Mutational analysis of a nanobody against a Magnetospirillum FeS cluster biogenesis domain

A binder at this site on the Magnetospirillum FeS cluster biogenesis domain-containing protein faces a chemically mixed surface. Hydrophobic side chains from a helix and neighboring strands lie beside exposed backbone groups and an acidic, glycine-rich loop, so covering the nonpolar parts also means accommodating polar ones. All structures and outcomes below come from computational prediction, and none is measured in an assay.

The target sequence is: MLTITDKAVSVLSSLCAEQAASLRISVNAGSCSGIQYDMSLEDEPADNDEVLTFGALKVLVDPPSTMWLTGVKVDYVDEGEGAGFKFENPAQAKKCACTGKCG

The starting nanobody (VHH) is: QVQLQESGGGLVQAGGSLRLSCTASGRSLVLARAGWFRQAPGKEREFVATVSPLGTRTDYADSVKGRFTISRDNAKNTVYLQMNSLKPEDTAVYYCAAAIVSAGRAPEEYDYWGQGTQVTVSS

The predicted pose of the binder on its target:
């Protein structure tokens, strides 16, 4: 299913604890890659949320997003100019290398 | 729904300073990489600065390095751009942007955008 690296779990757990919130990960339609990953902090799960546990981190996933998160790996890169969260998805390995623009 | 609102723009004399703020509403941006871009009339949108979710890693366009500082206050869900030693060529509409995935200097890597705030630097 969804995989989160130890580094990403540590960062997310710290941010969630500071905000006294749970993490939501969702997938929406995107203009460039066809899908867009999103993360937000929420106080309470919805009635039909999937709840995933990674150590002390609880992750809420809405049912439509569950299928699109299979095989996705979440990492946190703490070096270079692009430091931040990375979503890697082998099924979506082809990205915006299209001619002209993403799309 | 996330909505980004820039503030702090205005008219300033060359050599002066301004601090832009970008506040998110609807939800927290503490997980997002934040950035500032600008667009002068008749030109393409230009990267200015970006800051990591933890606020520990920053990057700046060469044209502003040493003069501008990006920062964030996650408790206030706010991102700042401190602009010092302003020049007339800094005149532009400044846009706040946010990305949930890692993003660099390209505008297409950012998912959410504000409406922009005008900065005008007179000589």
């Amino acid at each position: 299913m969804l995989t989160i690296t130890d580094k990403a779990v540590s960062v997310l757990s710290s941010l969630c604890a500071e905000q006294a919130a749970s993490l939501r990960i969702s997938v929406n339609a995107g203009s460039c890659s066809g899908i867009q990953y999103d993360m937000s902090l929420e106080d309470e799960p919805a009635d039909n949320d999937e709840v995933l546990t990674f150590g002390a981190l609880k992750v809420l996933v809405d049912p439509p997003s569950t299928m699109w998160l299979t095989g996705v790996k979440v990492d946190y890169v703490d070096e270079g100019e692009g430091a931040g969260f990375k979503f890697e998805n082998p099924a979506q390995a082809k990205k915006c290398a299209c001619t002209g623009k993403c799309g | 729904q996330v909505q980004l609102q820039e503030s702090g723009g205005g008219l300033v004399q060359a050599g002066g300073s301004l601090r832009l703020s970008c506040t998110a509403s609807g939800r927290s941006l503490v997980l997002a990489r934040a950035g500032w871009f600008r667009q002068a009339p008749g030109k393409e949108r230009e990267f200015v600065a970006t800051v990591s979710p933890l606020g520990t890693r920053t990057d700046y366009a060469d044209s502003v390095k040493g003069r501008f500082t990006i920062s964030r206050d996650n408790a206030k869900n706010t991102v700042y751009l401190q602009m010092n030693s302003l020049k007339p060529e800094d005149t532009a509409v400044y846009y706040c942007a946010a990305a949930i995935v890692s993003a660099g200097r390209a505008p297409e890597e950012y998912d959410y955008w504000g409406q922009g705030t005008q900065v005008t630097v007179s000589s």

Numbering is sequential along each chain and follows no antibody scheme. All mutations are in the binder, and each mutant is compared with the parent, the best design up to that point.

In R27H/R33P/Y112L, the original R27 of CDR1 forms a salt bridge with target D38, R33 hydrogen-bonds to the backbone of target E81 and A83, and Y112 grazes target D38. Computed binding is essentially unchanged, and the parent stays. H27 and L112 make no lasting contact and P33 very little, but new packing elsewhere, including binder L31 against target L23, may compensate.

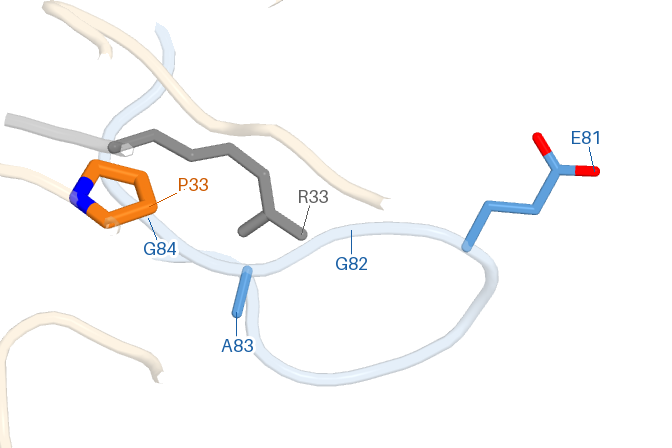
R33P is shown near target E81, G82 and A83, with the old side chain gray, the new one orange and target residues blue. Each close-up shows one of several predicted models, with close polar atoms joined by dashes; some don't hold up in repeat predictions, and the text doesn't count them.

L31W/A103N/Y112H replaces a CDR1 leucine lying among target L15, M39, S40, L41 and F85, along with two peripheral CDR3 residues. It scores below the parent and is discarded. The complex cannot be modelled reliably, so it is only a guess that tryptophan is too bulky for this hydrophobic pocket.

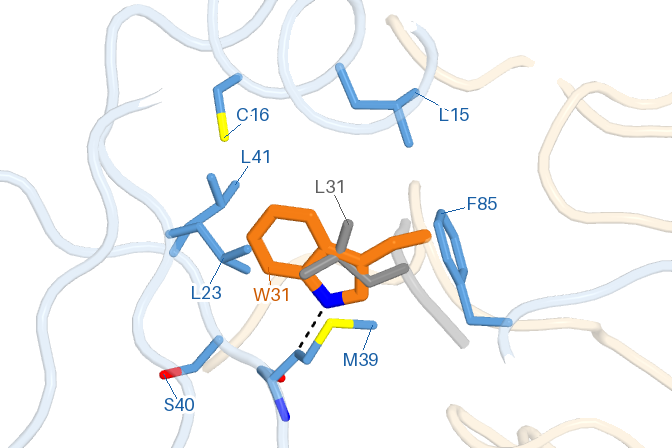
L31W is shown with target L15, M39, L41 and F85.

L54P/R105H changes a CDR2 leucine resting on target V11 and Y76 and a CDR3 arginine that brushes target E81. The pair is predicted to improve binding and becomes the parent. P54 keeps both partners, while H105 lies against E81 and hydrogen-bonds to its backbone. Either that bond or a stiffer CDR2 could account for the gain.

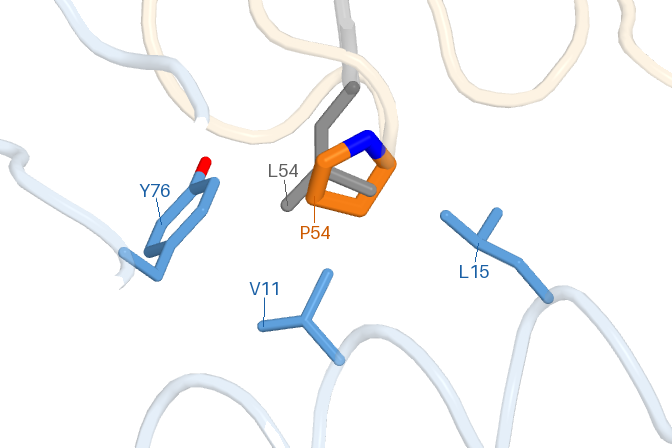
L54P is shown with target V11, L15 and Y76.

I100L/S102P alters CDR3, where I100 contacts target M39 and S102 shares a backbone hydrogen bond with target F85. Computed binding goes down, and neither mutation is kept. L100 only skims target D38, and P102 rests on target F85 and K86 without the bond, consistent with proline's lack of an amide hydrogen. In this loop, the new packing may not repay the lost contacts.

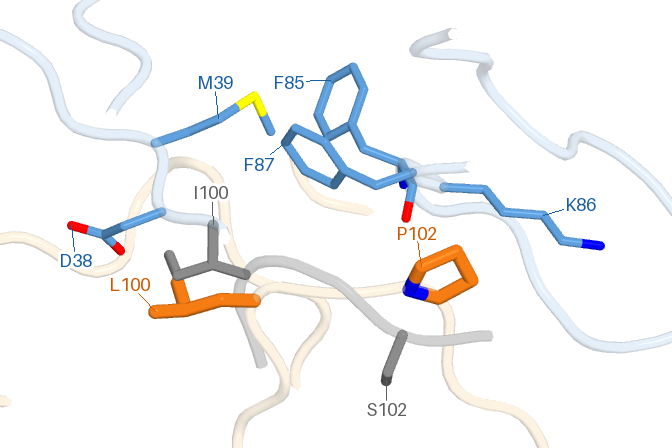
I100L and S102P are shown with target D38, M39, F85 and K86.

L31F/R33T exchanges the pocket leucine, now also touching target L23, and an arginine left in light contact with target A83 and G84. This mutant scores above the parent and replaces it. F31 keeps the leucine's partners and adds target L12, C16 and F85, while T33 bonds to the A83 backbone. Better filling of the pocket is a likely cause, although the two mutations are not separated.

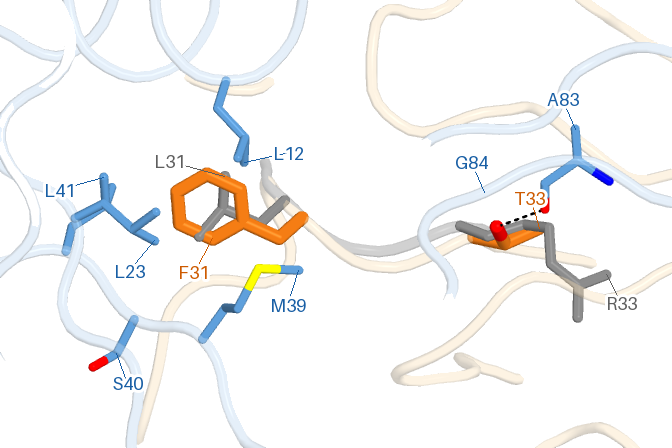
L31F and R33T are shown with target L12, L23, M39, L41 and A83.

In V101G/S102P, the valine grazes target F85 and F87, and the serine contacts target A83 and G84 besides bonding to F85. The result is level with the parent, which is retained. P102 again loses the bond but now spans target V77, G84, F85 and K86. A flexible glycine next door may let the ring settle well enough to break even.

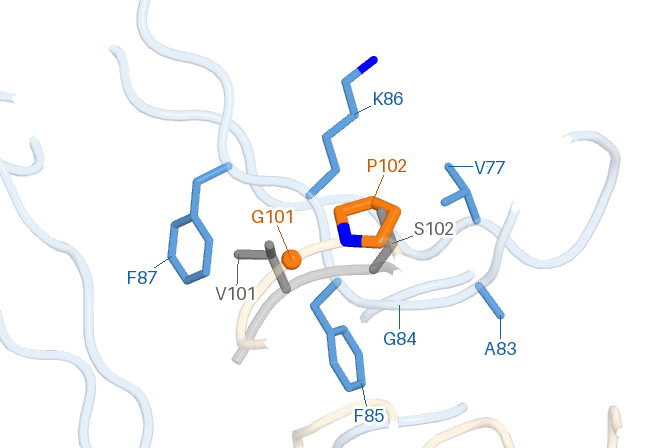
V101G and S102P are shown with target V77, G84, F85 and K86.

F31Y/T33N/T56S modifies the pocket phenylalanine, the threonine bonded to target A83 and a threonine at the edge of target Y76. Computed binding falls sharply, and the mutant is dropped. N33 and S56 preserve their predecessors' contacts, but Y31 bonds to the target M39 backbone and retains packing only with M39 and S40. The cost of burying a hydroxyl probably keeps the ring out of the pocket.

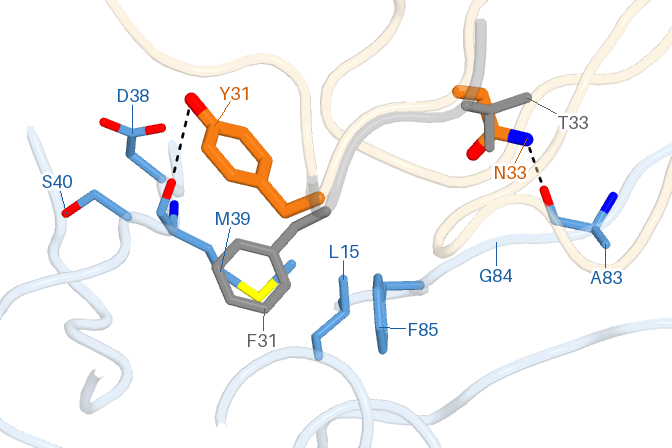
F31Y and T33N are shown with target L15, M39, S40 and A83.

L29F/V101G/S102P repeats the CDR3 pair beside target F85 and adds a change at L29, which has no stable target contact. It scores far above the parent, and all three mutations are carried forward. P102 packs as it did with G101 before, and F29 also lacks a stable contact. Binder R27, however, leaves target D38 for a salt bridge with D43 and a backbone pairing with L41. Since the pair alone is neutral, L29F makes the difference in this background, perhaps by reshaping CDR1.

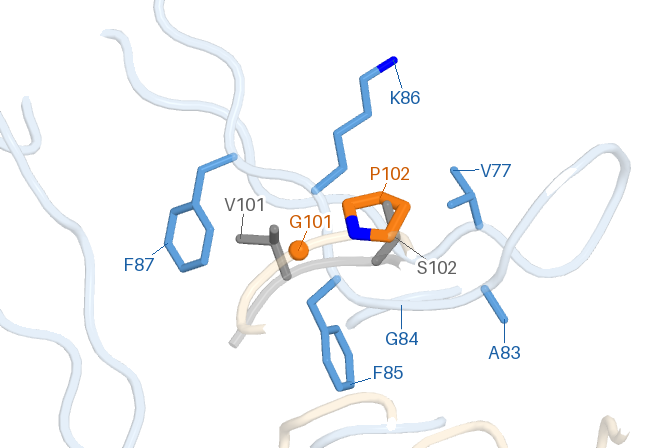
V101G and S102P are shown beside target V77, F85, K86 and F87.

T33I/P102H/A103G replaces two residues bonded to the target A83 backbone and the proline lying across target V77 and G84 to K86. The set is predicted to impair binding and is not kept. G103 preserves its bond and H102 restores the one to target F85, but I33 merely packs against A83. Loss of the threonine hydroxyl or a looser CDR3 may be responsible.

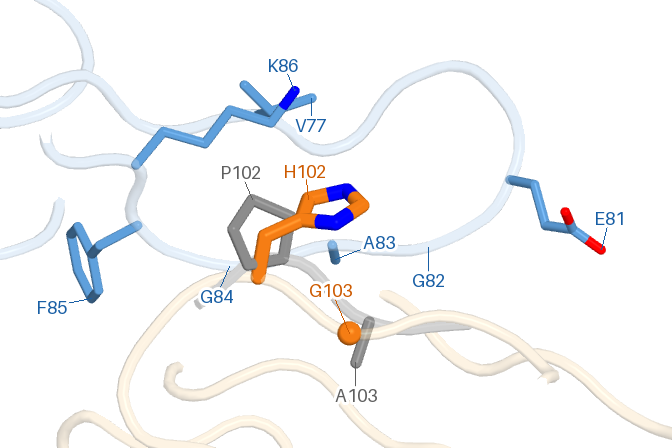
P102H and A103G are shown with target V77, A83, F85 and K86.

In T56D/A103Y/G104R, A103 pairs with the target A83 backbone, while T56 skims target Y76 and G104 skims target E81 and G82. Computed binding declines, so the parent stands. Y103 keeps the pairing, and binder R104 and R57 gain salt bridges with target E81 and D78, respectively. R57 also loses its bonds to the D78 and G82 backbone, which may be worth more than the added charge pairs.

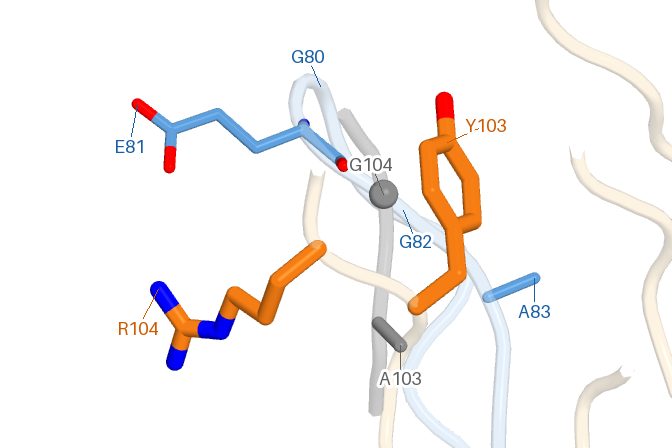
A103Y and G104R are shown with target E81, G82 and A83.

R27I/R57L removes two arginines, one engaging target L41 and D43 and the other bonding to the backbone of target D78, G80 and G82. The mutant scores far below the parent and is set aside. I27 loses contact, binder S28 loses its bonds to target D38 and M39, and L57 only leans on D78. Aliphatic side chains apparently cannot sustain these polar networks, though each position's share is unknown.

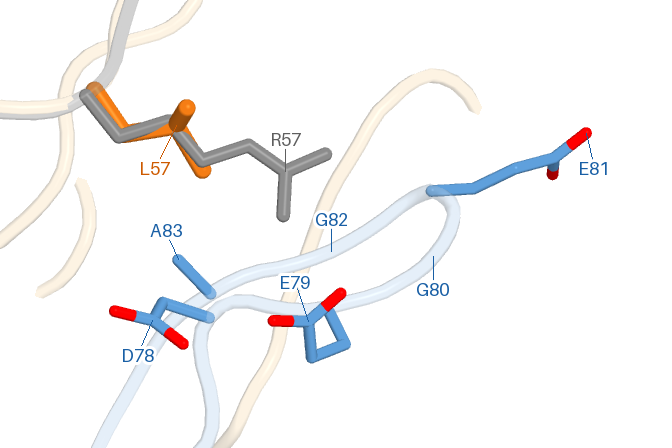
R57L is shown with the target segment from D78 to A83.

A32Y/P102A/H105R changes an alanine without a stable partner, the proline on target V77 and G84 to K86, and a histidine now only grazing target E81. A large drop in computed binding rules it out. A102 regains the bond to target F85 but loses V77 and K86, and binder R27 returns from target L41 and D43 to D38. Either shift could contribute.

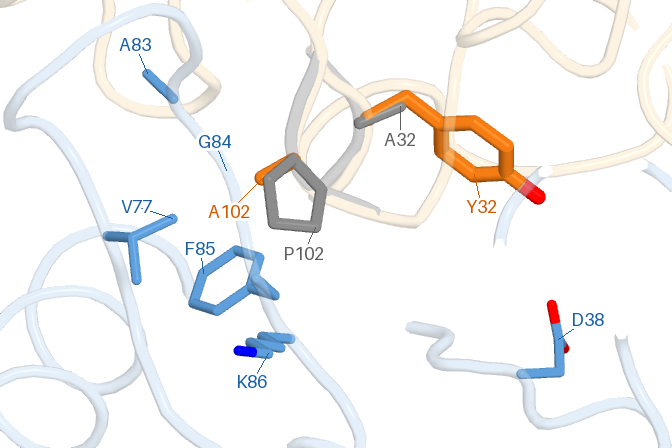
P102A and A32Y are shown with target D38, V77, F85 and K86.

In S52G/P53H/A103G, S52 lightly touches target Y76 and A83, P53 sits against target Y76 and F85, and A103 bonds to A83. The combination is predicted to impair binding severely and is rejected. H53 adds hydrogen bonds to Y76 and reaches target V11 and L15, but binder P54 loses both its partners. The histidine may displace its neighbor, and the new glycines may loosen their loops.

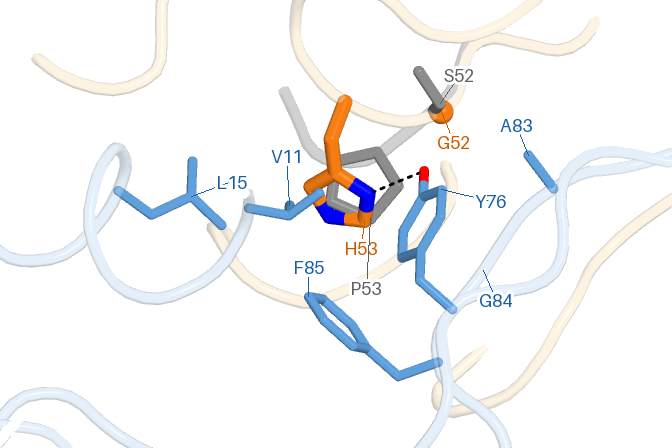
P53H and S52G are shown with target V11, L15, Y76 and F85.

R27K/P54K puts lysines in place of the arginine paired with target D43 and the proline on target V11 and Y76. Computed binding goes down steeply, leaving the parent in place. K27 holds the target L41 backbone but lacks the salt bridge, and K54 trades Y76 for target L15 and a bond to S14. Flexible lysine may be a poor substitute for the guanidinium group, the rigid ring or both.

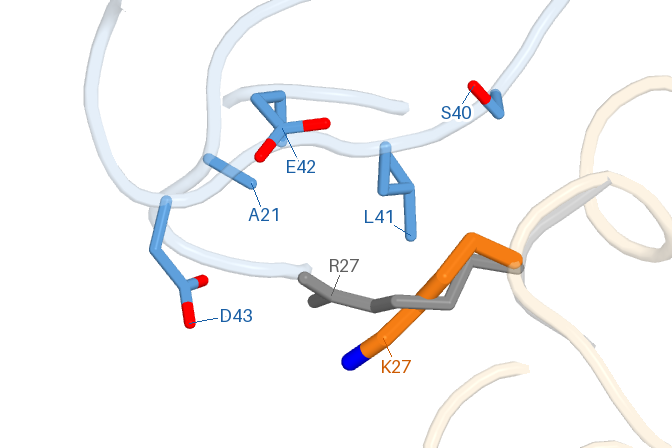
R27K is shown with target S40, L41 and D43.

I100L/H105R alters an isoleucine that skims target Q36, Y37 and F85 and the histidine beside target E81. It scores about the same as the parent and is not adopted. Both new residues remain marginal to the interface, which probably explains the tolerance.

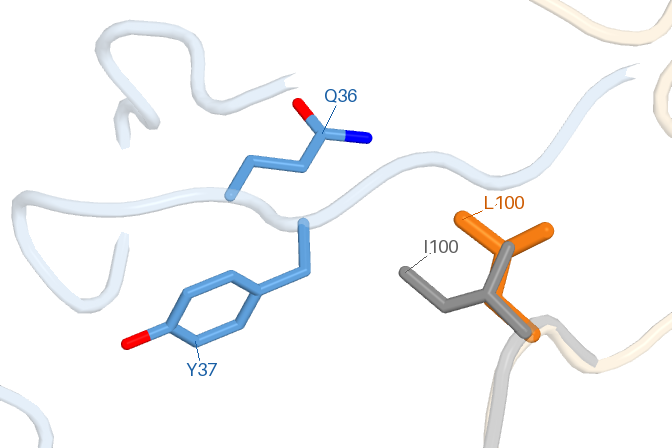
I100L is shown with target Q36 and Y37.

A32Y/T56D replaces the unengaged CDR1 alanine and the threonine bordering target Y76. Computed binding hardly moves, and the parent is kept. Y32 gains a hydrogen bond to target D38, perhaps offset by binder R57 releasing target G82. The tolerance of A32Y here and H105R above points indirectly to P102A in the earlier triple mutant.

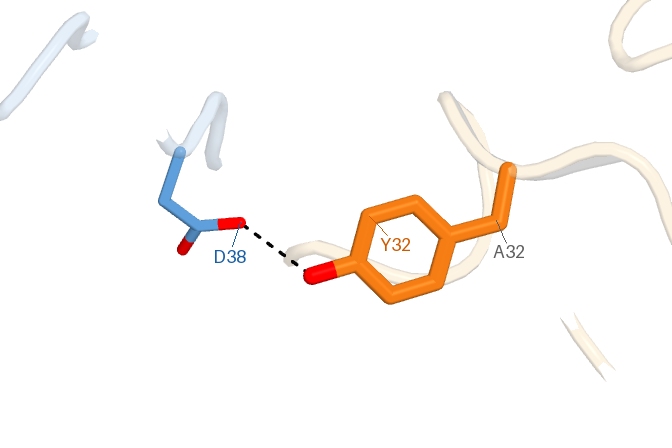
A32Y is shown with target D38.

The best design overall carries L29F/L31F/R33T/L54P/V101G/S102P/R105H. Its interface is confidently modelled, and its predicted binding is far above that of the start. Its sequence is: QVQLQESGGGLVQAGGSLRLSCTASGRSFVFATAGWFRQAPGKEREFVATVSPPGTRTDYADSVKGRFTISRDNAKNTVYLQMNSLKPEDTAVYYCAAAIGPAGHAPEEYDYWGQGTQVTVSS

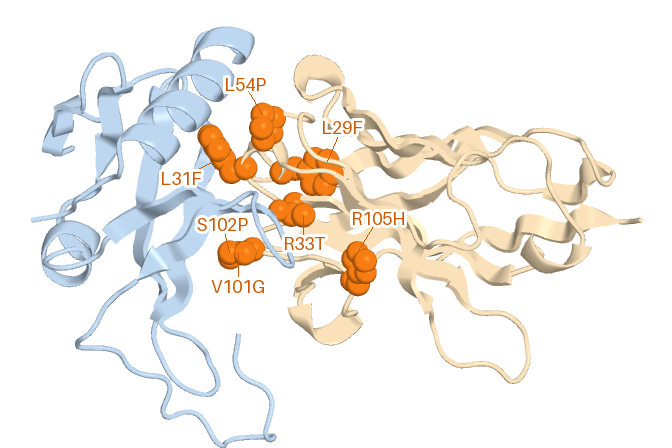
The final complex is shown with the target pale blue, the binder pale orange and side chains that differ from the start as orange spheres.

The predictions favor a binder that fills the pocket around target L15, L23, M39, L41 and F85 with phenylalanine at position 31. They also favor compact prolines at 53 and 54 against target Y76, and P102, preceded by glycine, across target V77, F85 and K86. The preferred polar contacts rely largely on the target's backbone: binder R57 holds the acidic loop, T33 and A103 bond to target A83, and R27 pairs with target L41 while reaching D43, apparently helped indirectly by binder F29. Binder positions 32, 56, 100 and 105 appear more tolerant. With the caution that the mutations are tested in groups, the predictions argue against tyrosine or tryptophan at 31, replacing the interface prolines or the arginines at 27 and 57, and adding salt bridges at the expense of existing backbone hydrogen bonds.